# Mutating a minibinder against a Tdi1 domain protein

The starting design, a 63-residue minibinder, paired its two strands with the target's C-terminal strand and laid its two helices against largely hydrophobic patches. The target was a T6SS immunity protein Tdi1 C-terminal domain-containing protein from Gammaproteobacteria.

Target sequence: MSIEDISIETAEVDWQKCLQHWSWILKKCPEFNILLVTKFGEIFTKADDGAIWFLSTSNASYEPVASSQEELAKLLENQEEYEYFFMPRMISVLEQSLGLLEHGNCYGFHVPCVFEECTFESSNFKVISLESYLIGLGDMLGKLQSTPSGEKVFIHVEE

Starting binder: RRREPREGGKNVHVRKSDVDGFLRAIDVDPDADDYELEYRIPVVDDPRERRDRVRSRYREAFR

Folding the sequences together gives this model.
């Protein structure tokens, strides 16, 4: 499986704008470069000390996953880990139902995995610009930070 | 018109233009000016368990 099959091009991404609402979680490791963005708009970062972190934008988590790129490569040889990070079978389903991603787009969740109602049905995904997705998710999830597990959440969507 | 806060949970307000591309309930009229979504945060505190929950749900969908 090639990088092209599981990631999107990011050379033209305005990361300051895209990540403007993610500082509350990125502060756990604030000095990093973007290493790779999955087709679901989730992000591997490389910290100054070489550690690789994974920002699950749909699940609101930012955790170290490997001590180096070499260790990340070893981790991803494990099929279960590969399936978790890249969801290649979901990519195959979505390419059939929603089409191939054009430049700058990702497969975004309608209901993100931070919520119990999240599903892995094709109806729970949409093609959306990476920029819009990260800004909107960041805004909403930032407002939900520190919400206790098990809590109900009422999202008031207003003009 | 701003909706009244709901009791028994966390209330958040987001701008429609910021979320309209992804966070829309299927049964909500796409032309509605305002709408409300109700979701629940899973009873899972540990980051590893949160990751395992997502992994499990993906696996179940493709079993």
């Amino acid at each position: 499986m090639s990088i092209e099959d599981i990631s999107i091009e990011t050379a033209e991404v305005d990361w300051q704008k895209c990540l403007q609402h993610w500082s509350w979680i990125l502060k756990k490791c604030p000095e990093f470069n973007i290493l790779l963005v999955t087709k679901f708009g989730e992000i591997f970062t490389k910290a100054d000390d070489g550690a690789i972190w994974f920002l699950s934008t749909s699940n609101a988590s930012y955790e170290p996953v490997a001590s180096s790129q070499e260790e990340l490569a070893k981790l991803l040889e494990n099929q279960e880990e590969y399936e978790y990070f890249f969801m290649p079978r979901m990519i195959s389903v979505l390419e059939q139902s929603l089409g191939l991603l054009e430049h700058g787009n990702c497969y975004g969740f309608h209901v993100p995995c931070v919520f119990e109602e999240c599903t892995f049905e094709s109806s729970n995904f949409k093609v959306i610009s990476l920029e819009s997705y990260l800004i909107g998710l960041g805004d909403m999830l930032g407002k939900l930070q520190s919400t206790p597990s098990g809590e109900k959440v009422f999202i008031h969507v207003e003009e | 018109r701003r909706r009244e806060p709901r009791e028994g949970g966390k209330n958040v307000h987001v701008r429609k233009s910021d979320v309209d591309g992804f966070l829309r309930a299927i049964d909500v009229d796409p032309d509605a000016d305002d709408y409300e979504l109700e979701y629940r945060i899973p009873v899972v505190d540990d980051p590893r368990e949160r990751r395992d929950r997502v992994r499990s749900r993906y696996r179940e969908a493709f079993r």

Binder Phe22, on the first helix, sat against target Ile128, Tyr133 and Leu137, while the second helix covered target Tyr84, Met87 and Phe120. All structures were modelled, and binding effects were predicted by scoring them, not measured. Each mutant was compared with its parent, the best design so far. Mutations always refer to the binder.

## R53Y and R57L

Together, R53Y and R57L left predicted binding about the same. Both second-helix arginines gave up hydrogen bonds to the target backbone, while Leu57 kept the contact with target Phe120.

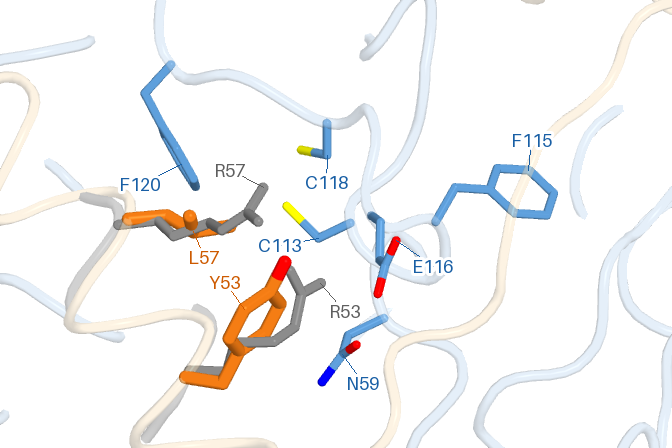
R53Y and R57L near target Cys113, Glu116 and Phe120, with old side chains gray, new ones orange and target residues blue. Dashes in these pictures mark polar contacts in a single prediction; some don't hold up in repeat predictions, and the text doesn't count them.

## R53W and Y58K

The R53W, Y58K mutant scored about level with the parent. Trp53 traded a hydrogen bond to target Cys113 for packing against Glu116. Lys58 lost the tyrosine's hydrogen bonds but still lay against target Met87 and Phe120, its long aliphatic stem perhaps standing in for the ring.

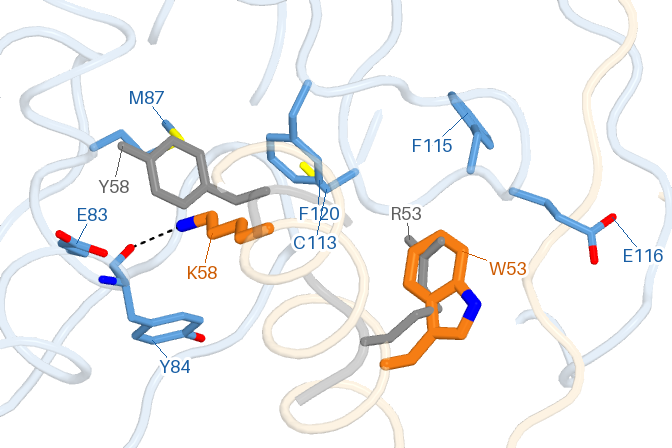
R53W and Y58K with target Met87, Glu116 and Phe120.

## V14H

Predicted affinity fell with V14H. This first-strand position kept its backbone pairing and its contact with target Met140, but exchanged target Val157 for Asp139. A larger, polar ring may have fitted poorly there.

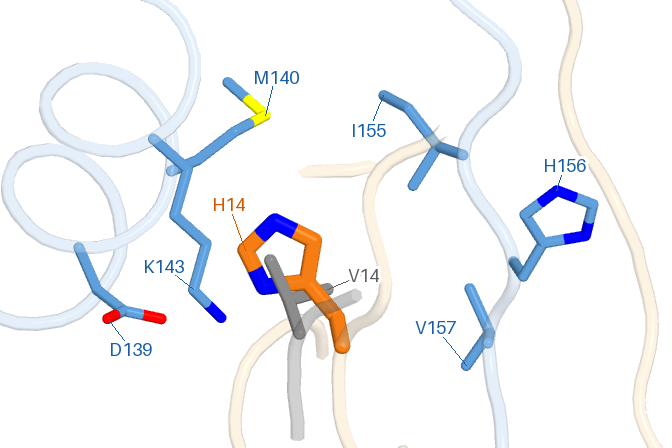
V14H among target Asp139, Met140 and Val157.

## P42A

P42A made little difference in silico. The proline, just past the second strand, had rested on target Phe115 and Glu116. Alanine lost that packing, and its backbone hydrogen bond moved from target Gly150 to Val114.

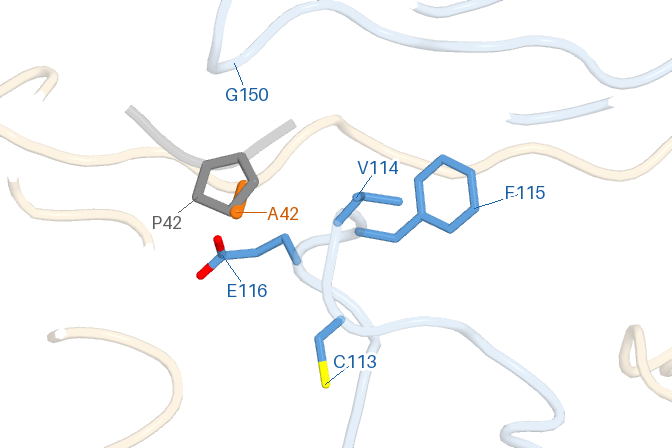
P42A beside target Val114, Phe115 and Glu116.

## R51L and R57V

The combination of R51L and R57V outperformed the parent in silico and was carried forward. On the second helix, Leu51 retained target Tyr84 and added Phe54, an aromatic pair that plausibly suited leucine better than a charged group. Val57 stayed on target Phe120 without the arginine's hydrogen bonds. Binder Asp52 gained a hydrogen bond to target Tyr84, and binder Arg55 lost its salt bridges to target Glu80 and Glu81. Neither mutation was tested alone, so the credit could not be assigned.

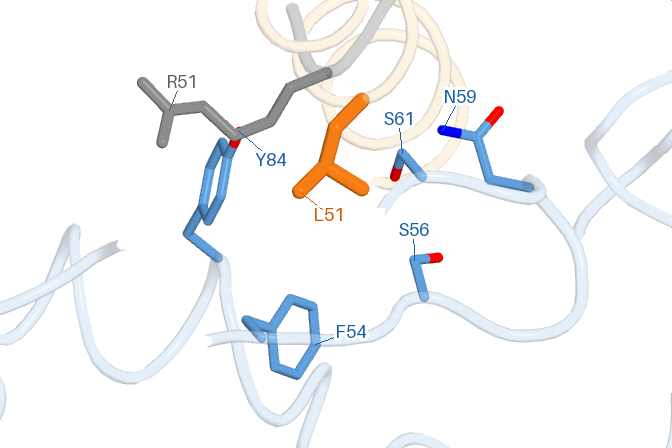
R51L with target Phe54 and Tyr84.

## R15W

With R15W, predicted affinity held steady. Tryptophan on the first strand lay against target Glu158 and Glu159, which arginine had only grazed, but covering this acidic tail brought no evident benefit.

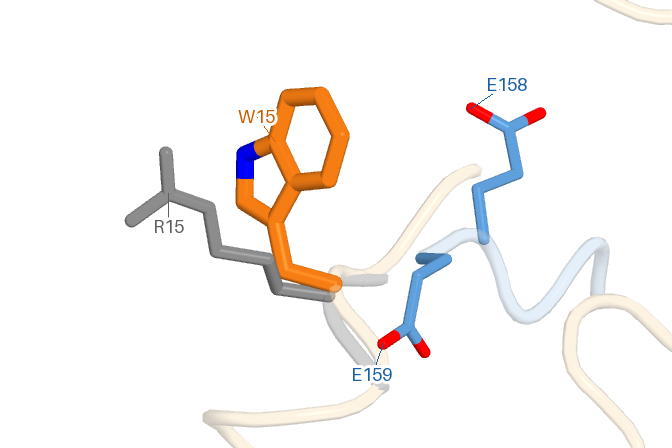
R15W beside target Glu158 and Glu159.

## I26L

I26L was comparable to the parent by the score. Leucine on the first helix largely withdrew from target Ser123, suggesting that the isoleucine's contact there mattered little.

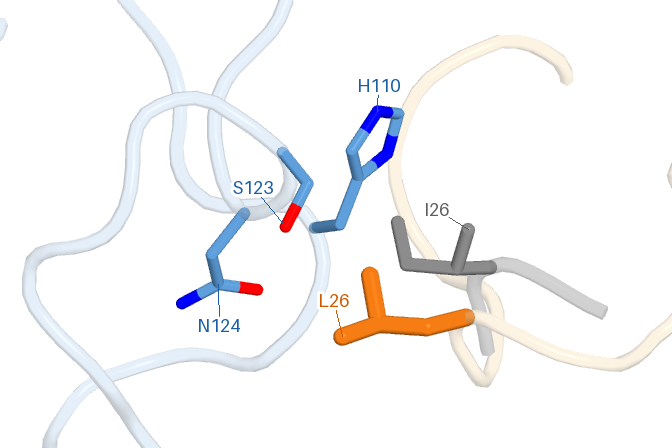
I26L near target His110 and Ser123.

## P42G

Predicted binding was essentially unchanged by P42G. Glycine shed the packing against target Phe115 and Glu116 while making backbone hydrogen bonds to target Val114 and Gly150. As with alanine, the proline ring seemed dispensable.

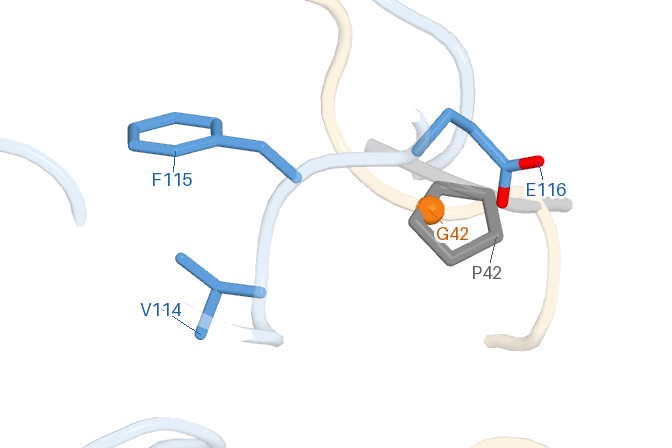
P42G alongside target Val114, Phe115 and Glu116.

## Y58V

Y58V underperformed in silico. Tyrosine had hydrogen-bonded to target Glu83 and the Arg89 backbone and touched target Met87, Met90 and Phe120; valine reached only Phe120. Since lysine had been tolerated in an earlier double mutant, reach may have mattered more than aromaticity.

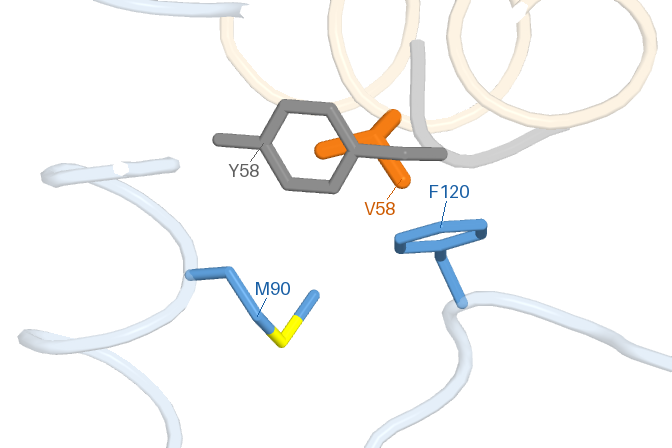
Y58V near target Met90 and Phe120, with the old binder superposed on the new pose.

## E4V and R55K

Predicted binding was weaker for E4V with R55K. Loop position 4 had only brushed target His156, and valine made no lasting contact. Lys55 held on to target Tyr84 but lost the salt bridge to target Glu42 and the Met87 contact that arginine made in this parent. That made position 55 the likelier cause, though it was not isolated.

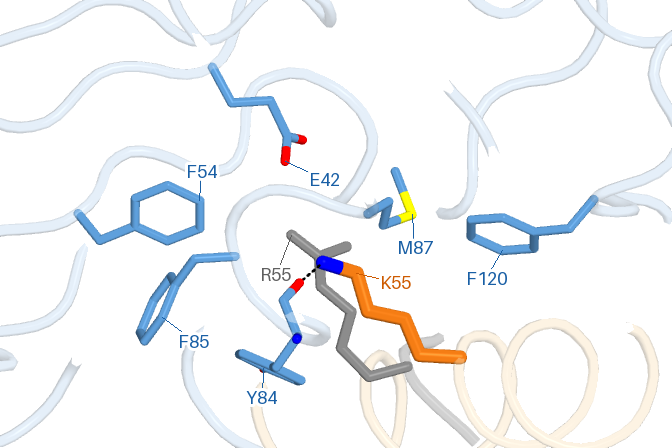
R55K among target Glu42, Tyr84 and Met87.

## Y39E and F62E

When Y39E and F62E were combined, predicted affinity fell sharply. On the second strand, Glu39 lost target Val111 and Ile155 and put a negative charge beside target Glu117. Near the end of the second helix, Glu62 let go of target Met90 and Val93 and scarcely reached Arg89. Both lost hydrophobic burial and charge repulsion probably contributed.

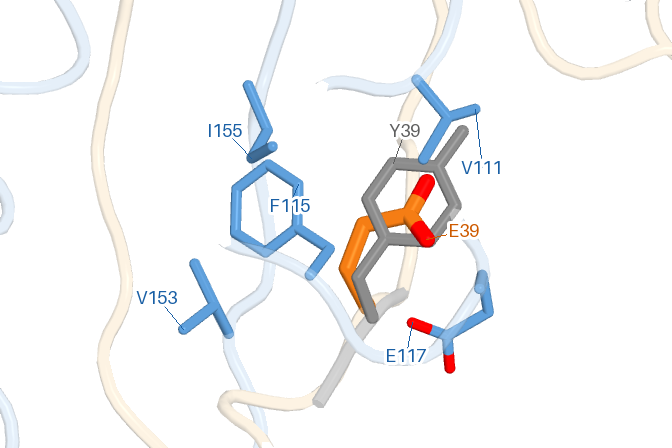
Y39E with target Val111, Phe115, Glu117 and Ile155.

## G21L and R55N

The G21L, R55N mutant was far inferior by the score. Leu21, on the first helix, simply kept the backbone hydrogen bond to target Lys126. Asn55 lost target Glu42 and Met87 and hardly met Tyr84, so a short, neutral side chain was probably inadequate, although Leu21 could have shared the blame.

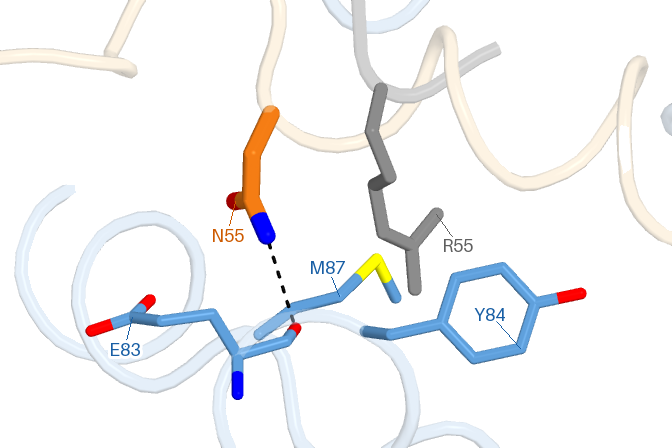
R55N near target Tyr84 and Met87, with the old binder overlaid on the new pose.

## R50M

R50M weakened predicted binding. The second-helix arginine had hydrogen-bonded to the backbone of target Asn59 and Ala60. Methionine only skimmed Asn59, and its lack of a side-chain donor likely explained the loss.

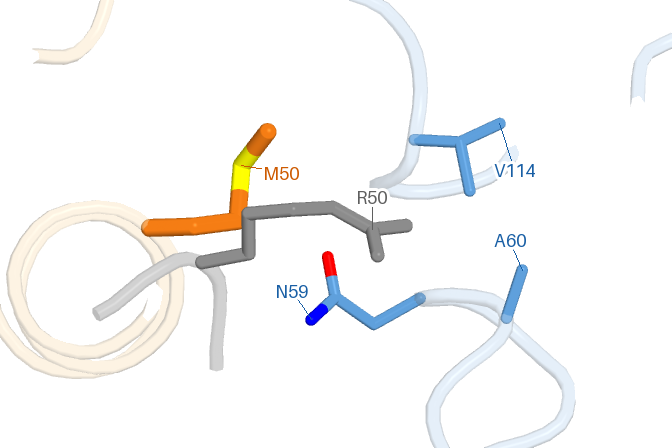
R50M beside target Asn59 and Ala60.

## R40G and I41Y

Paired in the second strand, R40G and I41Y underperformed in silico. Gly40 kept its backbone bonds but lost side-chain contacts with target Glu116, Gly150 and Lys152. Tyr41 added target Val114 and Leu144 to the isoleucine's contacts, while binder Pro42 came off target Phe115 and Glu116. Either glycine's flexibility or tyrosine's bulk may have unsettled this segment.

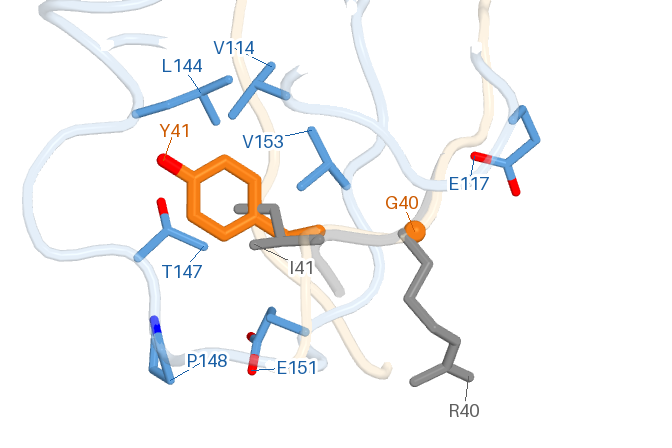
R40G and I41Y with target Val114, Leu144 and Val153.

## R53H

R53H proved inferior by the score. Histidine lost the hydrogen bond to the target Cys113 backbone and found no stable replacement. Tyrosine and tryptophan had lost the same bond without penalty in double mutants of the earlier parent, so the contacts did not fully explain this result.

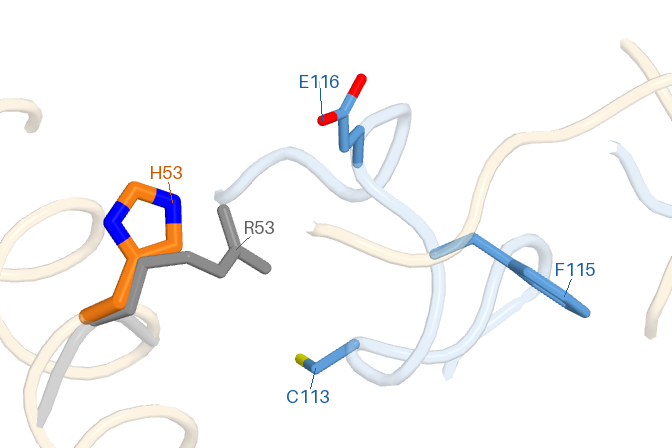
R53H near target Cys113 and Glu116.

## V12A

The V12A mutant roughly matched the parent in silico. Alanine gave up target Lys143 and Ile155 but kept Leu144 and the pairing with target Phe154 and His156. The backbone apparently did much of the work at this first-strand position.

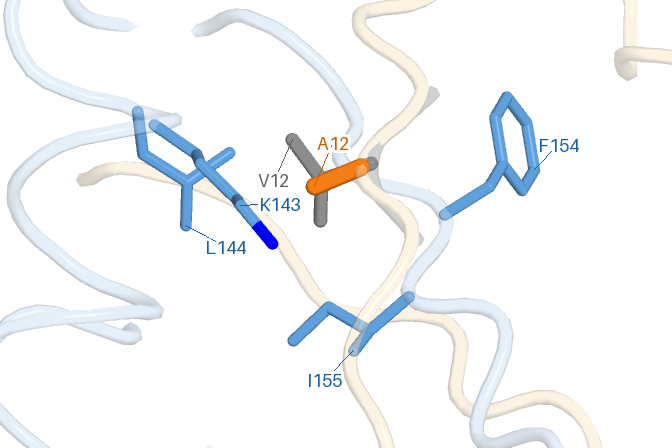
V12A among target Lys143, Leu144 and Ile155.

## I41H and R55Y

Predicted binding was much weaker with I41H and R55Y. His41 left target Phe115, Thr147 and Val153 for Ser149 and lost its strand pairing. Tyr55 lay against target Glu80 instead of Glu42, Tyr84 and Met87. Two separate regions were disrupted, and either could have dominated.

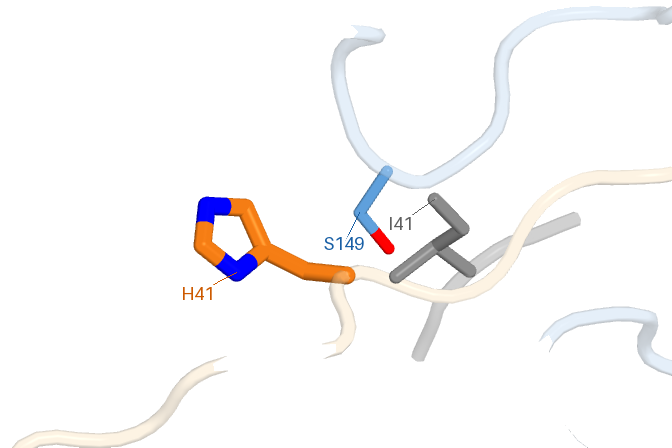
I41H beside target Ser149, with the old binder laid over the new pose.

## V14G

Predicted affinity rose with V14G, and the mutation was kept. Glycine lost the valine's contacts with target Met140 and Val157 but preserved the pairing with target His156 and Glu158. The backbone of binder Arg15 gained a hydrogen bond to target Asp139, and binder Asp18 gained one to target His21, while binder Gly21 and Phe22 lost theirs to target Lys126 and His110. Removing the side chain may have let the first helix resettle, which would also fit the poorer showing of the bulkier histidine.

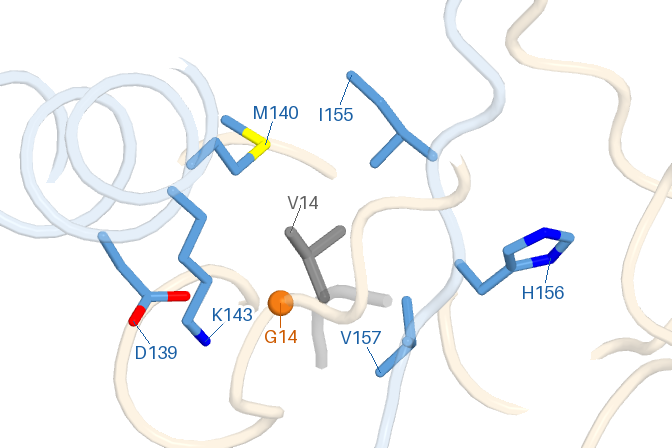
V14G with target Asp139, Met140 and Val157.

## The design with V14G, R51L and R57V

The best design carried V14G, R51L and R57V. It was far superior to the start by the score, and its interface was predicted with confidence.

Final binder: RRREPREGGKNVHGRKSDVDGFLRAIDVDPDADDYELEYRIPVVDDPRERLDRVRSVYREAFR

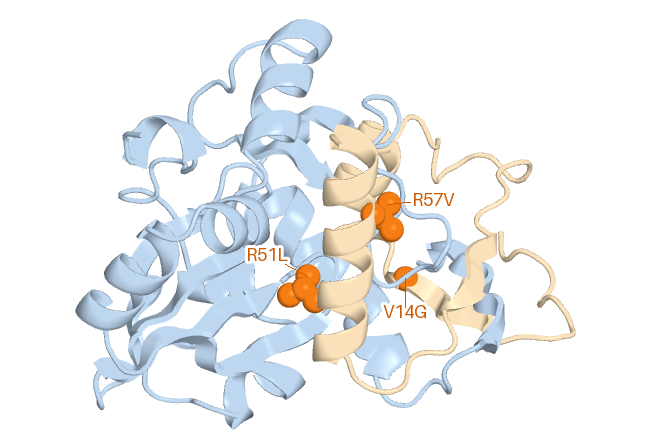
The final complex, target pale blue and binder pale orange, with side chains that differ from the start as orange spheres.

## What this target wanted from a binder

The predictions favored backbone pairing along target residues 150 to 158, supplied by binder positions 10 to 16 and 37 to 42. Within those binder segments, glycine did best at 14, alanine sufficed at 12, and Tyr39 and Ile41 provided hydrophobic cover for target Phe115. Binder Phe22, never mutated, remained in its hydrophobic patch.

On the binder's second helix, the favored pattern combined aliphatic residues at 51 and 57, a long side chain at 58 and phenylalanine at 62. It also kept Arg50 to donate hydrogen bonds to the target backbone and Arg55 to span target Glu42, Tyr84 and Met87.

The predictions disfavored histidine at binder position 14 or 53, methionine at 50 and valine at 58. On the less direct evidence of double mutants, they also argued against acids at 39 and 62 and against replacing Arg40, Ile41 or Arg55.